The target is a peptidase M23 domain-containing protein from Hyphomicrobiales.

Target sequence: MRSASLLAAVLGPLLLQPVAGHAADCPEGVARPLPVKAPIEHRFGHRLHPVIGMAVFQPNMVFRTLSGQAVVTVRGGRVEPVEAARIGRFVRIRQRDGSELRYGPLSQLRVRAGRCVAAGARLGWTTSSPFTLALRRNGEWIDPAPLLGGVR

Starting minibinder sequence: MIHHFKVTDLKKEGDNVFIQLEDEHGQIVTIQTPHSEFKNVINYLERKFGEGFTYDEEMVQDILRQ

The two are predicted to dock like this:
Amino acid sequence: MRSASLLAAVLGPLLLQPVAGHAADCPEGVARPLPVKAPIEHRFGHRLHPVIGMAVFQPNMVFRTLSGQAVVTVRGGRVEPVEAARIGRFVRIRQRDGSELRYGPLSQLRVRAGRCVAAGARLGWTTSSPFTLALRRNGEWIDPAPLLGGVR
Amino acid sequence: MIHHFKVTDLKKEGDNVFIQLEDEHGQIVTIQTPHSEFKNVINYLERKFGEGFTYDEEMVQDILRQ
Repeated sequence: MRSASLLAAVLGPLLLQPVAGHAADCPEGVARPLPVKAPIEHRFGHRLHPVIGMAVFQPNMVFRTLSGQAVVTVRGGRVEPVEAARIGRFVRIRQRDGSELRYGPLSQLRVRAGRCVAAGARLGWTTSSPFTLALRRNGEWIDPAPLLGGVR
Repeated sequence: MIHHFKVTDLKKEGDNVFIQLEDEHGQIVTIQTPHSEFKNVINYLERKFGEGFTYDEEMVQDILRQ
């Protein structure tokens, strides 16, 4: 029996190489019911867009906020690199199943990329733009509402 | 007047084209249109928003040629 066993041994050390960031999942905790204390203006789904004037699919859950409201993560996870949009910044929190919750736009971020955050941790504050929450998994937008528990 | 929409993704699936837009607030919206109407939708957005509507020309041409 030749090198086949040795090749398996070589693969063993490659599998043993530290992937600390991957193996150390962030605790997700008990989901918080809302990321911000504000009414929901629009839900995930289809609607007539008032500015475009066409039917659209809107993955964002949109909240009617005032500037400067505290925003918290609804579920714990790992902070992804900060996403800069045209007006403000978006925080993405990665879940164990590979999905990401996208929060924003925000001001004065309280989180840093690569760190774990617990459910209910402060992410930042709302801006003058309406605050949004979206959920993406495997390149697809899905309804974030079931994650929020008692949110209709 | 101050509305901006940027095409961030275009996908043709079957006979439909999905036009993903990001507005000035970072909100994402998607228009689903039959491929046969795609040019009309682009023209409509260009007419309605002028310089406030932006896209990558190559992306749009790729869809038009399908």

All structures and outcomes are computed rather than measured, with each effect drawn from a comparison of predicted interfaces.

## Variant 1: E24I

Our calculations indicate that E24I is about neutral toward complex formation relative to the reference, the best design so far, which is initially the starting binder. In a binder loop, E24 only grazes target R86 and I87, and isoleucine merely brushes I87. The added hydrophobic surface apparently finds little to rest against, and the edit is not kept.

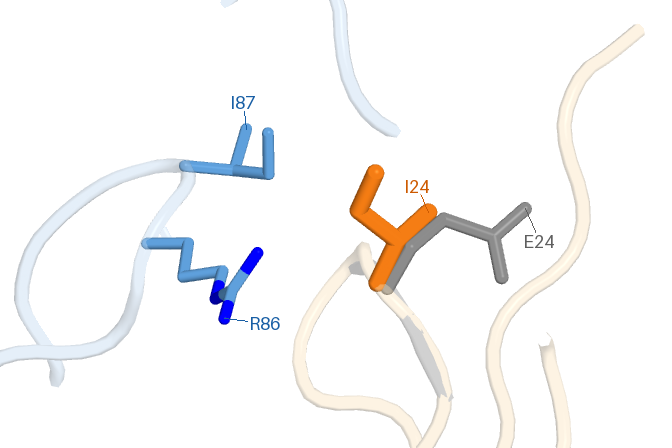
E24I, with the old side chain in gray, the new one in orange, and target R86 and I87 in blue. Here and below, any dashes link polar atoms that lie close in one sampled model; a bond that most other predictions lack is treated as absent in the text.

## Variant 2: L45Y

With L45Y in the binder's first helix, the verdict is that predicted binding worsens. Leucine scarcely reaches target I52, whereas tyrosine packs against it and hydrogen-bonds to its backbone. However, binder Y44 loses its own bond to that backbone, and both it and binder V41 leave target M54. Despite other new contacts nearby, the larger ring seems to displace useful neighbors. L45 stays.

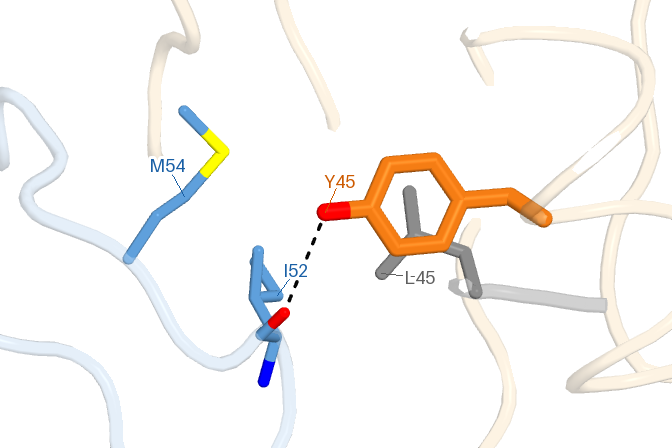
L45Y beside target I52 and M54.

## Variant 3: H4F and R65K

Carrying H4F and R65K, the modelled complex appears about as stable as the reference. The binder's loop residue H4 lies against target R86, which phenylalanine touches only lightly. Position 65, in the second helix, has no lasting target contact with either side chain. Neither edit is retained.

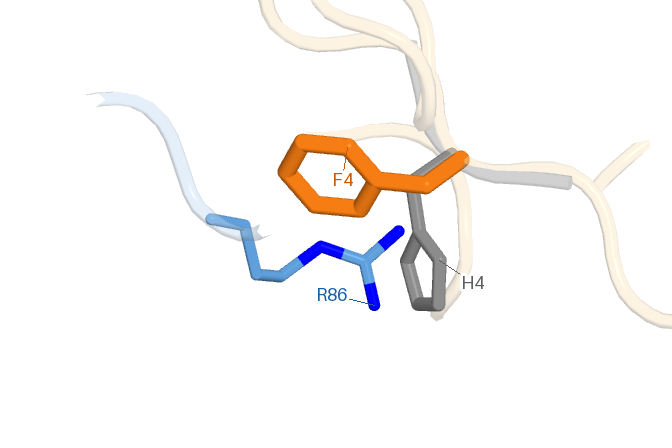
H4F with target R86.

## Variant 4: H3V and L21Y

The variant with H3V and L21Y shows greatly reduced predicted binding. In the reference, the binder's loop residue H3 rests on target V51, and L21, in the second strand, skims target I52. The variant cannot be placed reliably on the target, so no new contacts explain the loss. Tyrosine may be too bulky here, but the edits cannot be separated, and both are discarded.

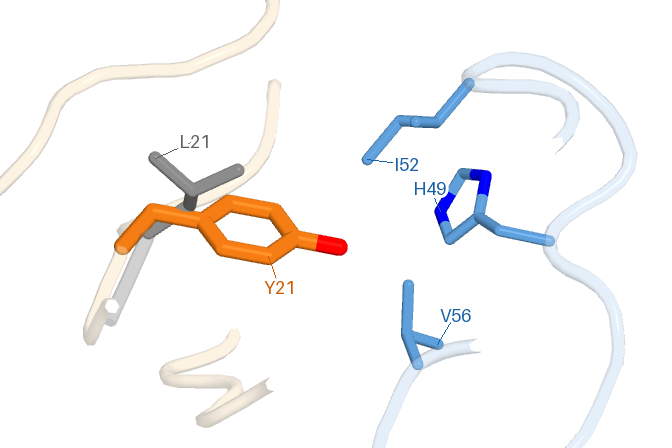
L21Y, with the variant laid onto the reference pose, near target H49, I52 and V56.

## Variant 5: H4Y and E13K

For H4Y with E13K, we would expect stronger binding than the reference's. Tyrosine preserves the packing that histidine makes against target R86. In the binder's first strand, E13 has no persistent partner, whereas K13 forms a salt bridge with target E140. Either a broader ring against arginine or the complementary charge could contribute. The variant becomes the reference with both edits.

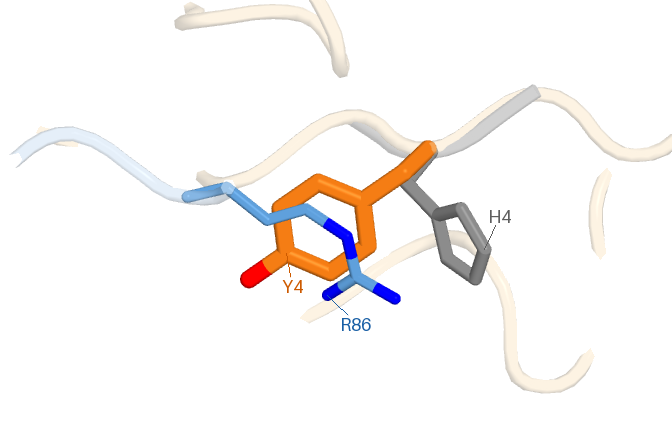
H4Y next to target R86.

## Variant 6: Q20W

Our calculations indicate that Q20W disfavors complex formation. Q20, in the binder's second strand, hydrogen-bonds to target W141, while tryptophan makes only glancing contact. The likely cost is the loss of a side-chain oxygen able to accept a bond from the target's indole NH, with no aromatic packing in return. The reference stands.

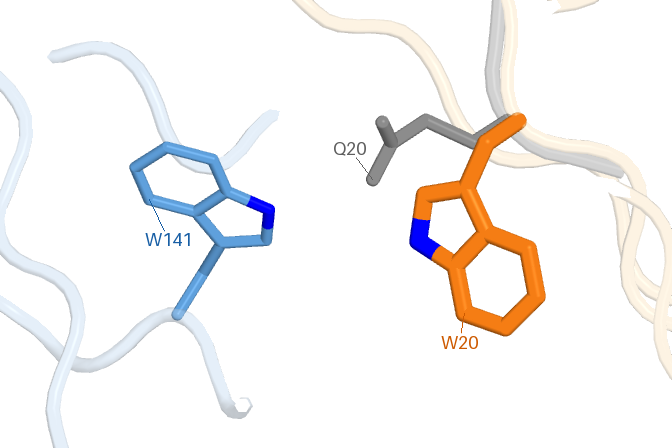
Q20W with target W141.

## Variant 7: F5Y, I28K and F49D

With F5Y, I28K and F49D, the predicted verdict is much worse binding. In the first strand, Y5 hydrogen-bonds to target H49 and stays against I52, but lacks phenylalanine's packing with H49 and V51. In the third strand, I28 lies against target P59 and W141 and makes a backbone hydrogen bond with N60, whereas lysine only skirts Q58 and P59. In the first helix, D49 gives up phenylalanine's contacts with target V51 and I52.

Placing charges against these nonpolar surfaces is plausibly costly, although no single edit can be blamed. None is carried forward.

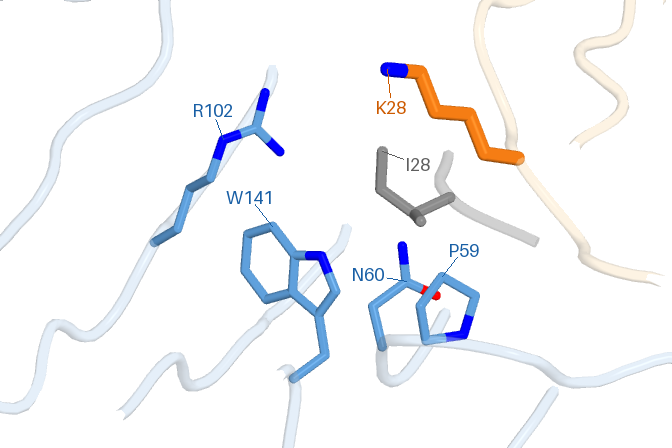
I28K among target P59, N60, R102 and W141.

## Variant 8: H3Q

With H3Q, the predicted complex appears roughly as stable as the reference. Glutamine rests on target V51 as histidine does, suggesting that this loop contact needs no ring. Gains and losses elsewhere seem to balance: binder E24 settles against target R86, for example, while binder F5 leaves V51. H3 is retained.

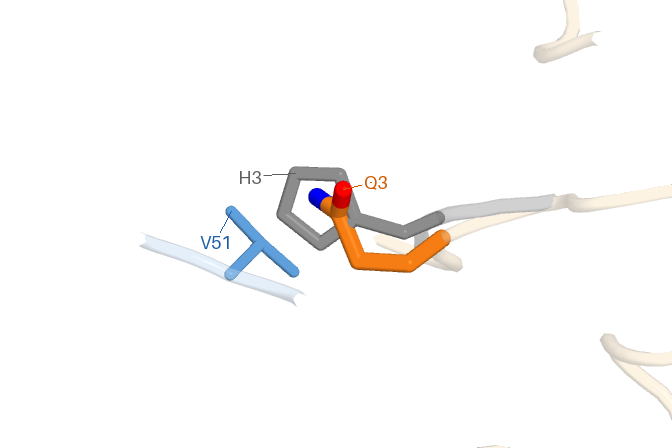
H3Q beside target V51.

## Variant 9: F5K and F49M

The variant combining F5K and F49M shows sharply reduced binding in the prediction. Binder F5 covers target H49, V51 and I52, but lysine holds no stable contact. Binder M49 keeps I52 and loses V51, and the binder's H3, Y4 and Q20 also lose contacts. The nonpolar target loop probably needs hydrophobic cover that a charged side chain cannot supply, though the two effects are not isolated. Both phenylalanines stay.

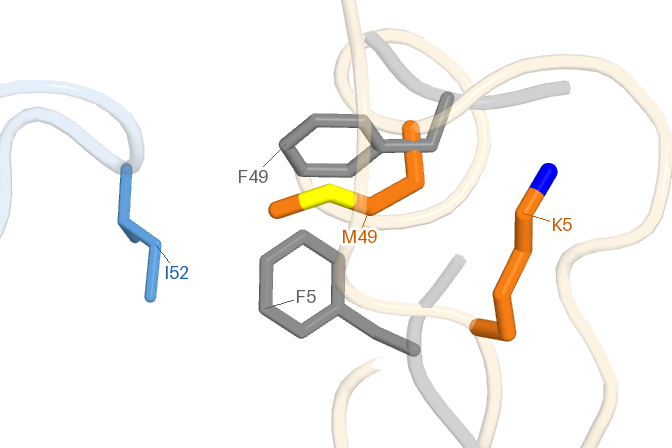
F5K and F49M near target I52, with the old binder laid onto the new pose.

## Variant 10: L45M

For L45M, we would expect binding on par with the reference's. Methionine packs against target I52, which leucine hardly reaches, and binder V29 gains contact with target H49. A flexible nonpolar chain seems to fit this helix position, but the extra packing brings no evident benefit and the edit is not adopted.

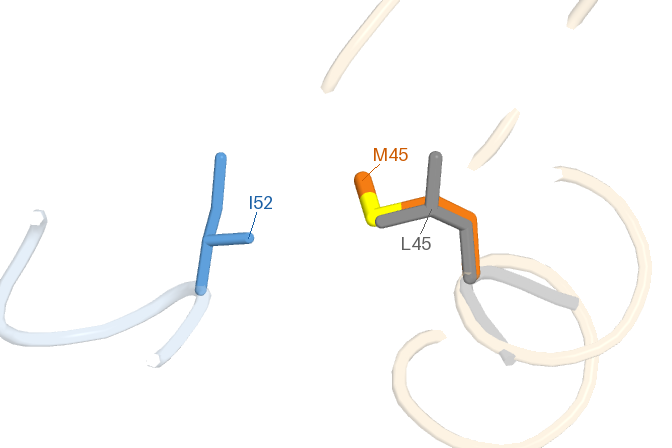
L45M with target I52.

## Variant 11: E22R, L45V and F49M

Our calculations indicate that E22R, L45V and F49M together disfavor complex formation. In the second strand, arginine removes the like-charge pairing of binder E22 with target E83 but finds no partner. V45 only brushes target I52 and M54, and M49 retains target V51 while losing I52. The salt bridge from binder K13 to target E140 also disappears. Thinner hydrophobic packing may outweigh any relief of repulsion, and the reference is unchanged.

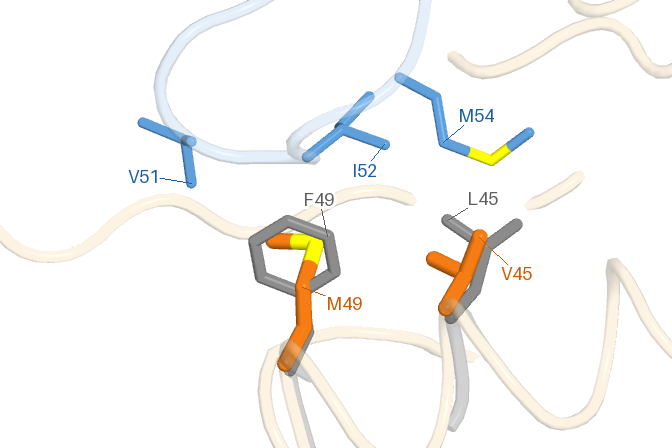
F49M and L45V near target V51, I52 and M54, with the old binder laid onto the new pose.

## Variant 12: Q20N and Q27S

The computed verdict on Q20N with Q27S is that binding worsens. N20 loses glutamine's hydrogen bond to target W141. In the third strand, Q27 packs against target T132, whereas serine only grazes T132 and N60. Both edits shorten a polar side chain, so lost reach at either position could be responsible. Neither is kept.

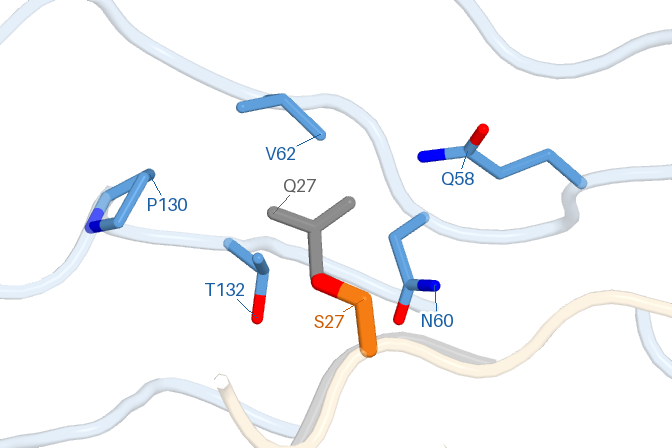
Q27S with target Q58, N60, V62, P130 and T132.

## Variant 13: I31A and L45H

Carrying I31A and L45H, the modelled complex appears far less stable than the reference. Alanine, in the third strand, still meets target M54 as isoleucine does. Histidine replaces leucine's slight contact with target I52 by a hydrogen bond to its backbone, and also lies against M54. Yet the whole binder shifts, losing interactions with target R86, E140 and W141. A smaller side chain and a more polar one may together disturb the packing that orients it. Both edits are dropped.

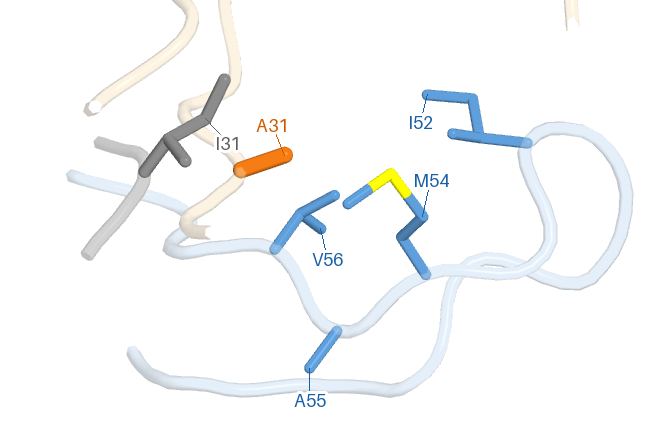
I31A beside target I52, M54, A55 and V56.

## Variant 14: Y4K

The Y4K variant shows reduced predicted binding. Tyrosine lies against target R86, whereas lysine makes no sustained contact. A ring can stack on arginine's flat guanidinium group, while another positive charge is likely to be repelled, which would account for the loss. Y4 remains.

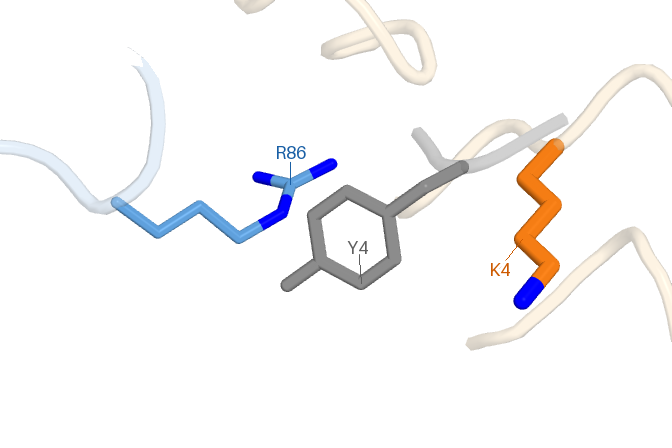
Y4K with target R86.

## Variant 15: T30M

For T30M, we would expect binding to be stronger than the reference's. Like threonine, methionine in the third strand pairs its backbone with that of target F57 and packs against this residue, but it also reaches target P59. Binder Q20 and V29 gain packing with target W141 and H49, respectively, although binder Y4 leaves R86. A larger, nonpolar side chain appears to suit the phenylalanine and proline surface. This variant becomes the reference.

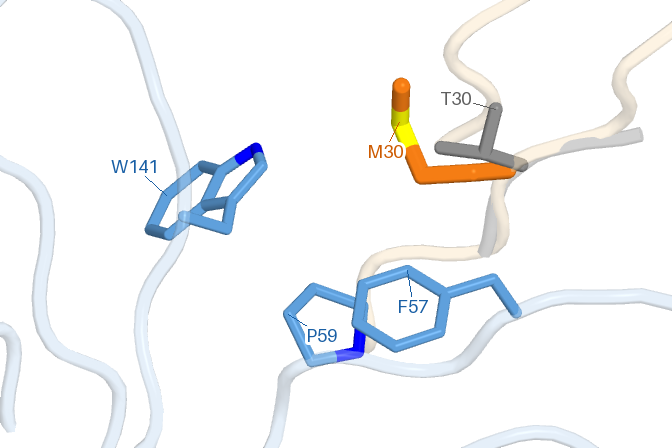
T30M near target F57, P59 and W141.

## Variant 16: Q20E, V29Y and M30I

Our calculations indicate that Q20E, V29Y and M30I together favor complex formation. E20 keeps glutamine's hydrogen bond and packing with target W141 and adds a salt bridge to target R136. Y29 meets target H49, V56 and Q58, as valine does, with a larger side chain. I30 preserves the backbone bond and packing with target F57 but relinquishes P59.

Elsewhere, binder Y4 returns to target R86, and binder K11 forms a salt bridge with target E140. Better charge pairing is a plausible contributor, but the gain belongs to the set, and all three edits enter the reference.

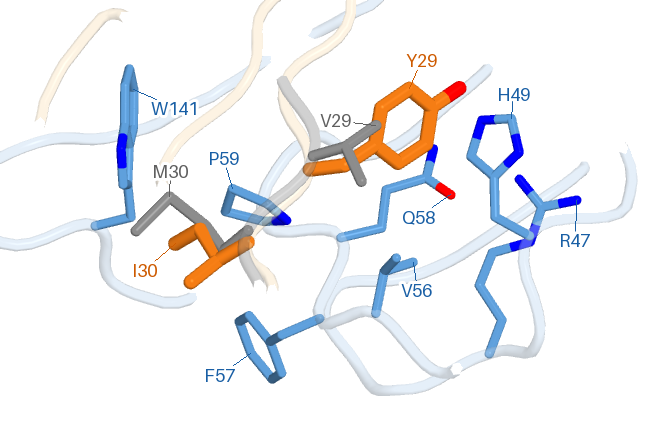
V29Y and M30I with target R47, H49, V56, F57, Q58, P59 and W141.

## Variant 17: K13E, Q27S and K39L

With K13E, Q27S and K39L, the verdict is that predicted binding holds about steady. Target E140 loses its salt bridges to binder positions 13 and 11. Serine trades glutamine's hydrogen bond to target Q58 and packing with T132 for light contact with N60 and T132. Position 39, in the first helix, has no regular target contact before or after. The lost interactions do not explain the steady outcome and may be dispensable in this background. The edits are not kept.

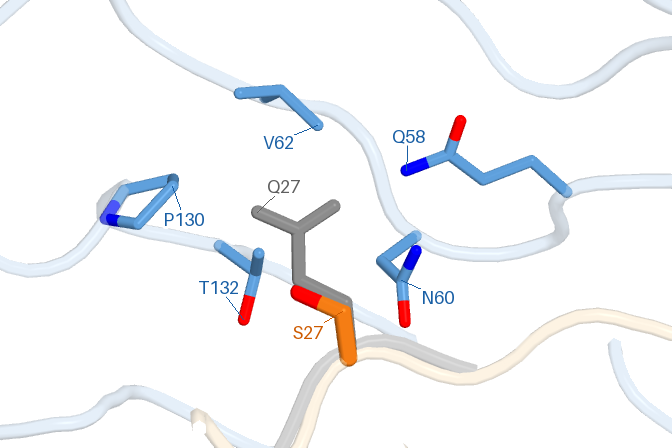
Q27S among target Q58, N60, V62, P130 and T132.

## Variant 18: I2K, Q27S and K39L

Carrying I2K, Q27S and K39L, the predicted complex appears about as stable as the reference. Neither loop position 2 nor position 39 engages the target consistently, before or after, and S27 again only skims target N60 and T132. This repeated tolerance of serine points to Q20N as the likelier cause of the loss in variant 12, although the backgrounds differ. The reference is retained.

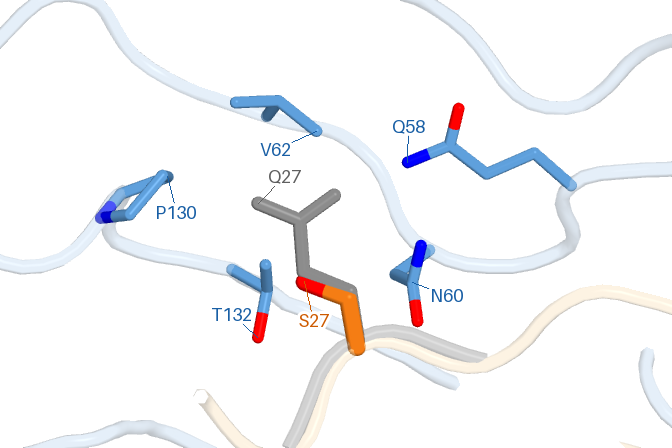
Q27S beside target Q58, N60, V62, P130 and T132.

## The final design and the target's preferences

The best design is variant 16, which differs from the start by H4Y, E13K, Q20E, V29Y and T30I. Its predicted binding is far better than the starting binder's, and its interface is modelled with confidence.

Final sequence: MIHYFKVTDLKKKGDNVFIELEDEHGQIYIIQTPHSEFKNVINYLERKFGEGFTYDEEMVQDILRQ

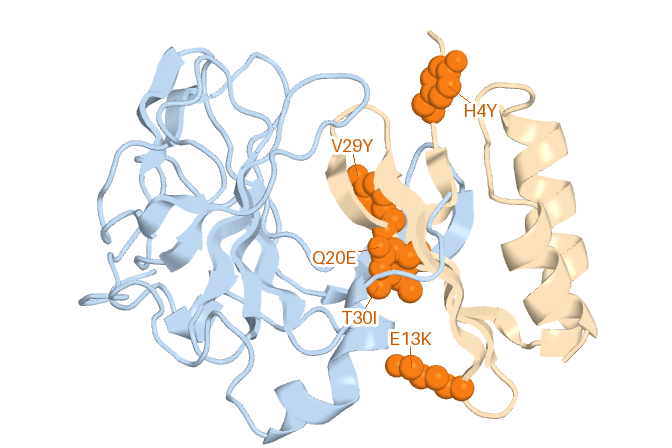
The final complex, with the target in pale blue, the binder in pale orange, and side chains that differ from the start as orange spheres.

The predictions favor a binder whose third strand pairs with the target backbone at F57 and presents substantial nonpolar or aromatic side chains. Binder I28 covers target P59 and W141, Y29 lies along target H49, V56 and Q58, and methionine or isoleucine at position 30 meets F57. The target's hydrophobic V51, I52 and M54 call for similar cover, supplied by binder F5, I31, V41, Y44 and F49, with leucine or methionine at position 45.

Around this core, the predictions favor a ring at binder position 4 against target R86. Position 20 suits a hydrogen-bond acceptor long enough to reach target W141, and glutamate there also pairs with target R136. The salt bridges to target E140 and the glutamine at binder position 27 appear less essential.

The predictions disfavor lysine at binder position 4, tryptophan at 20 and tyrosine at 45. Combined edits also argue against charges at 5, 28 or 49, against I31A with L45H, and against H3V with L21Y. On this target, a new hydrogen bond does not appear to repay the disruption of existing hydrophobic packing.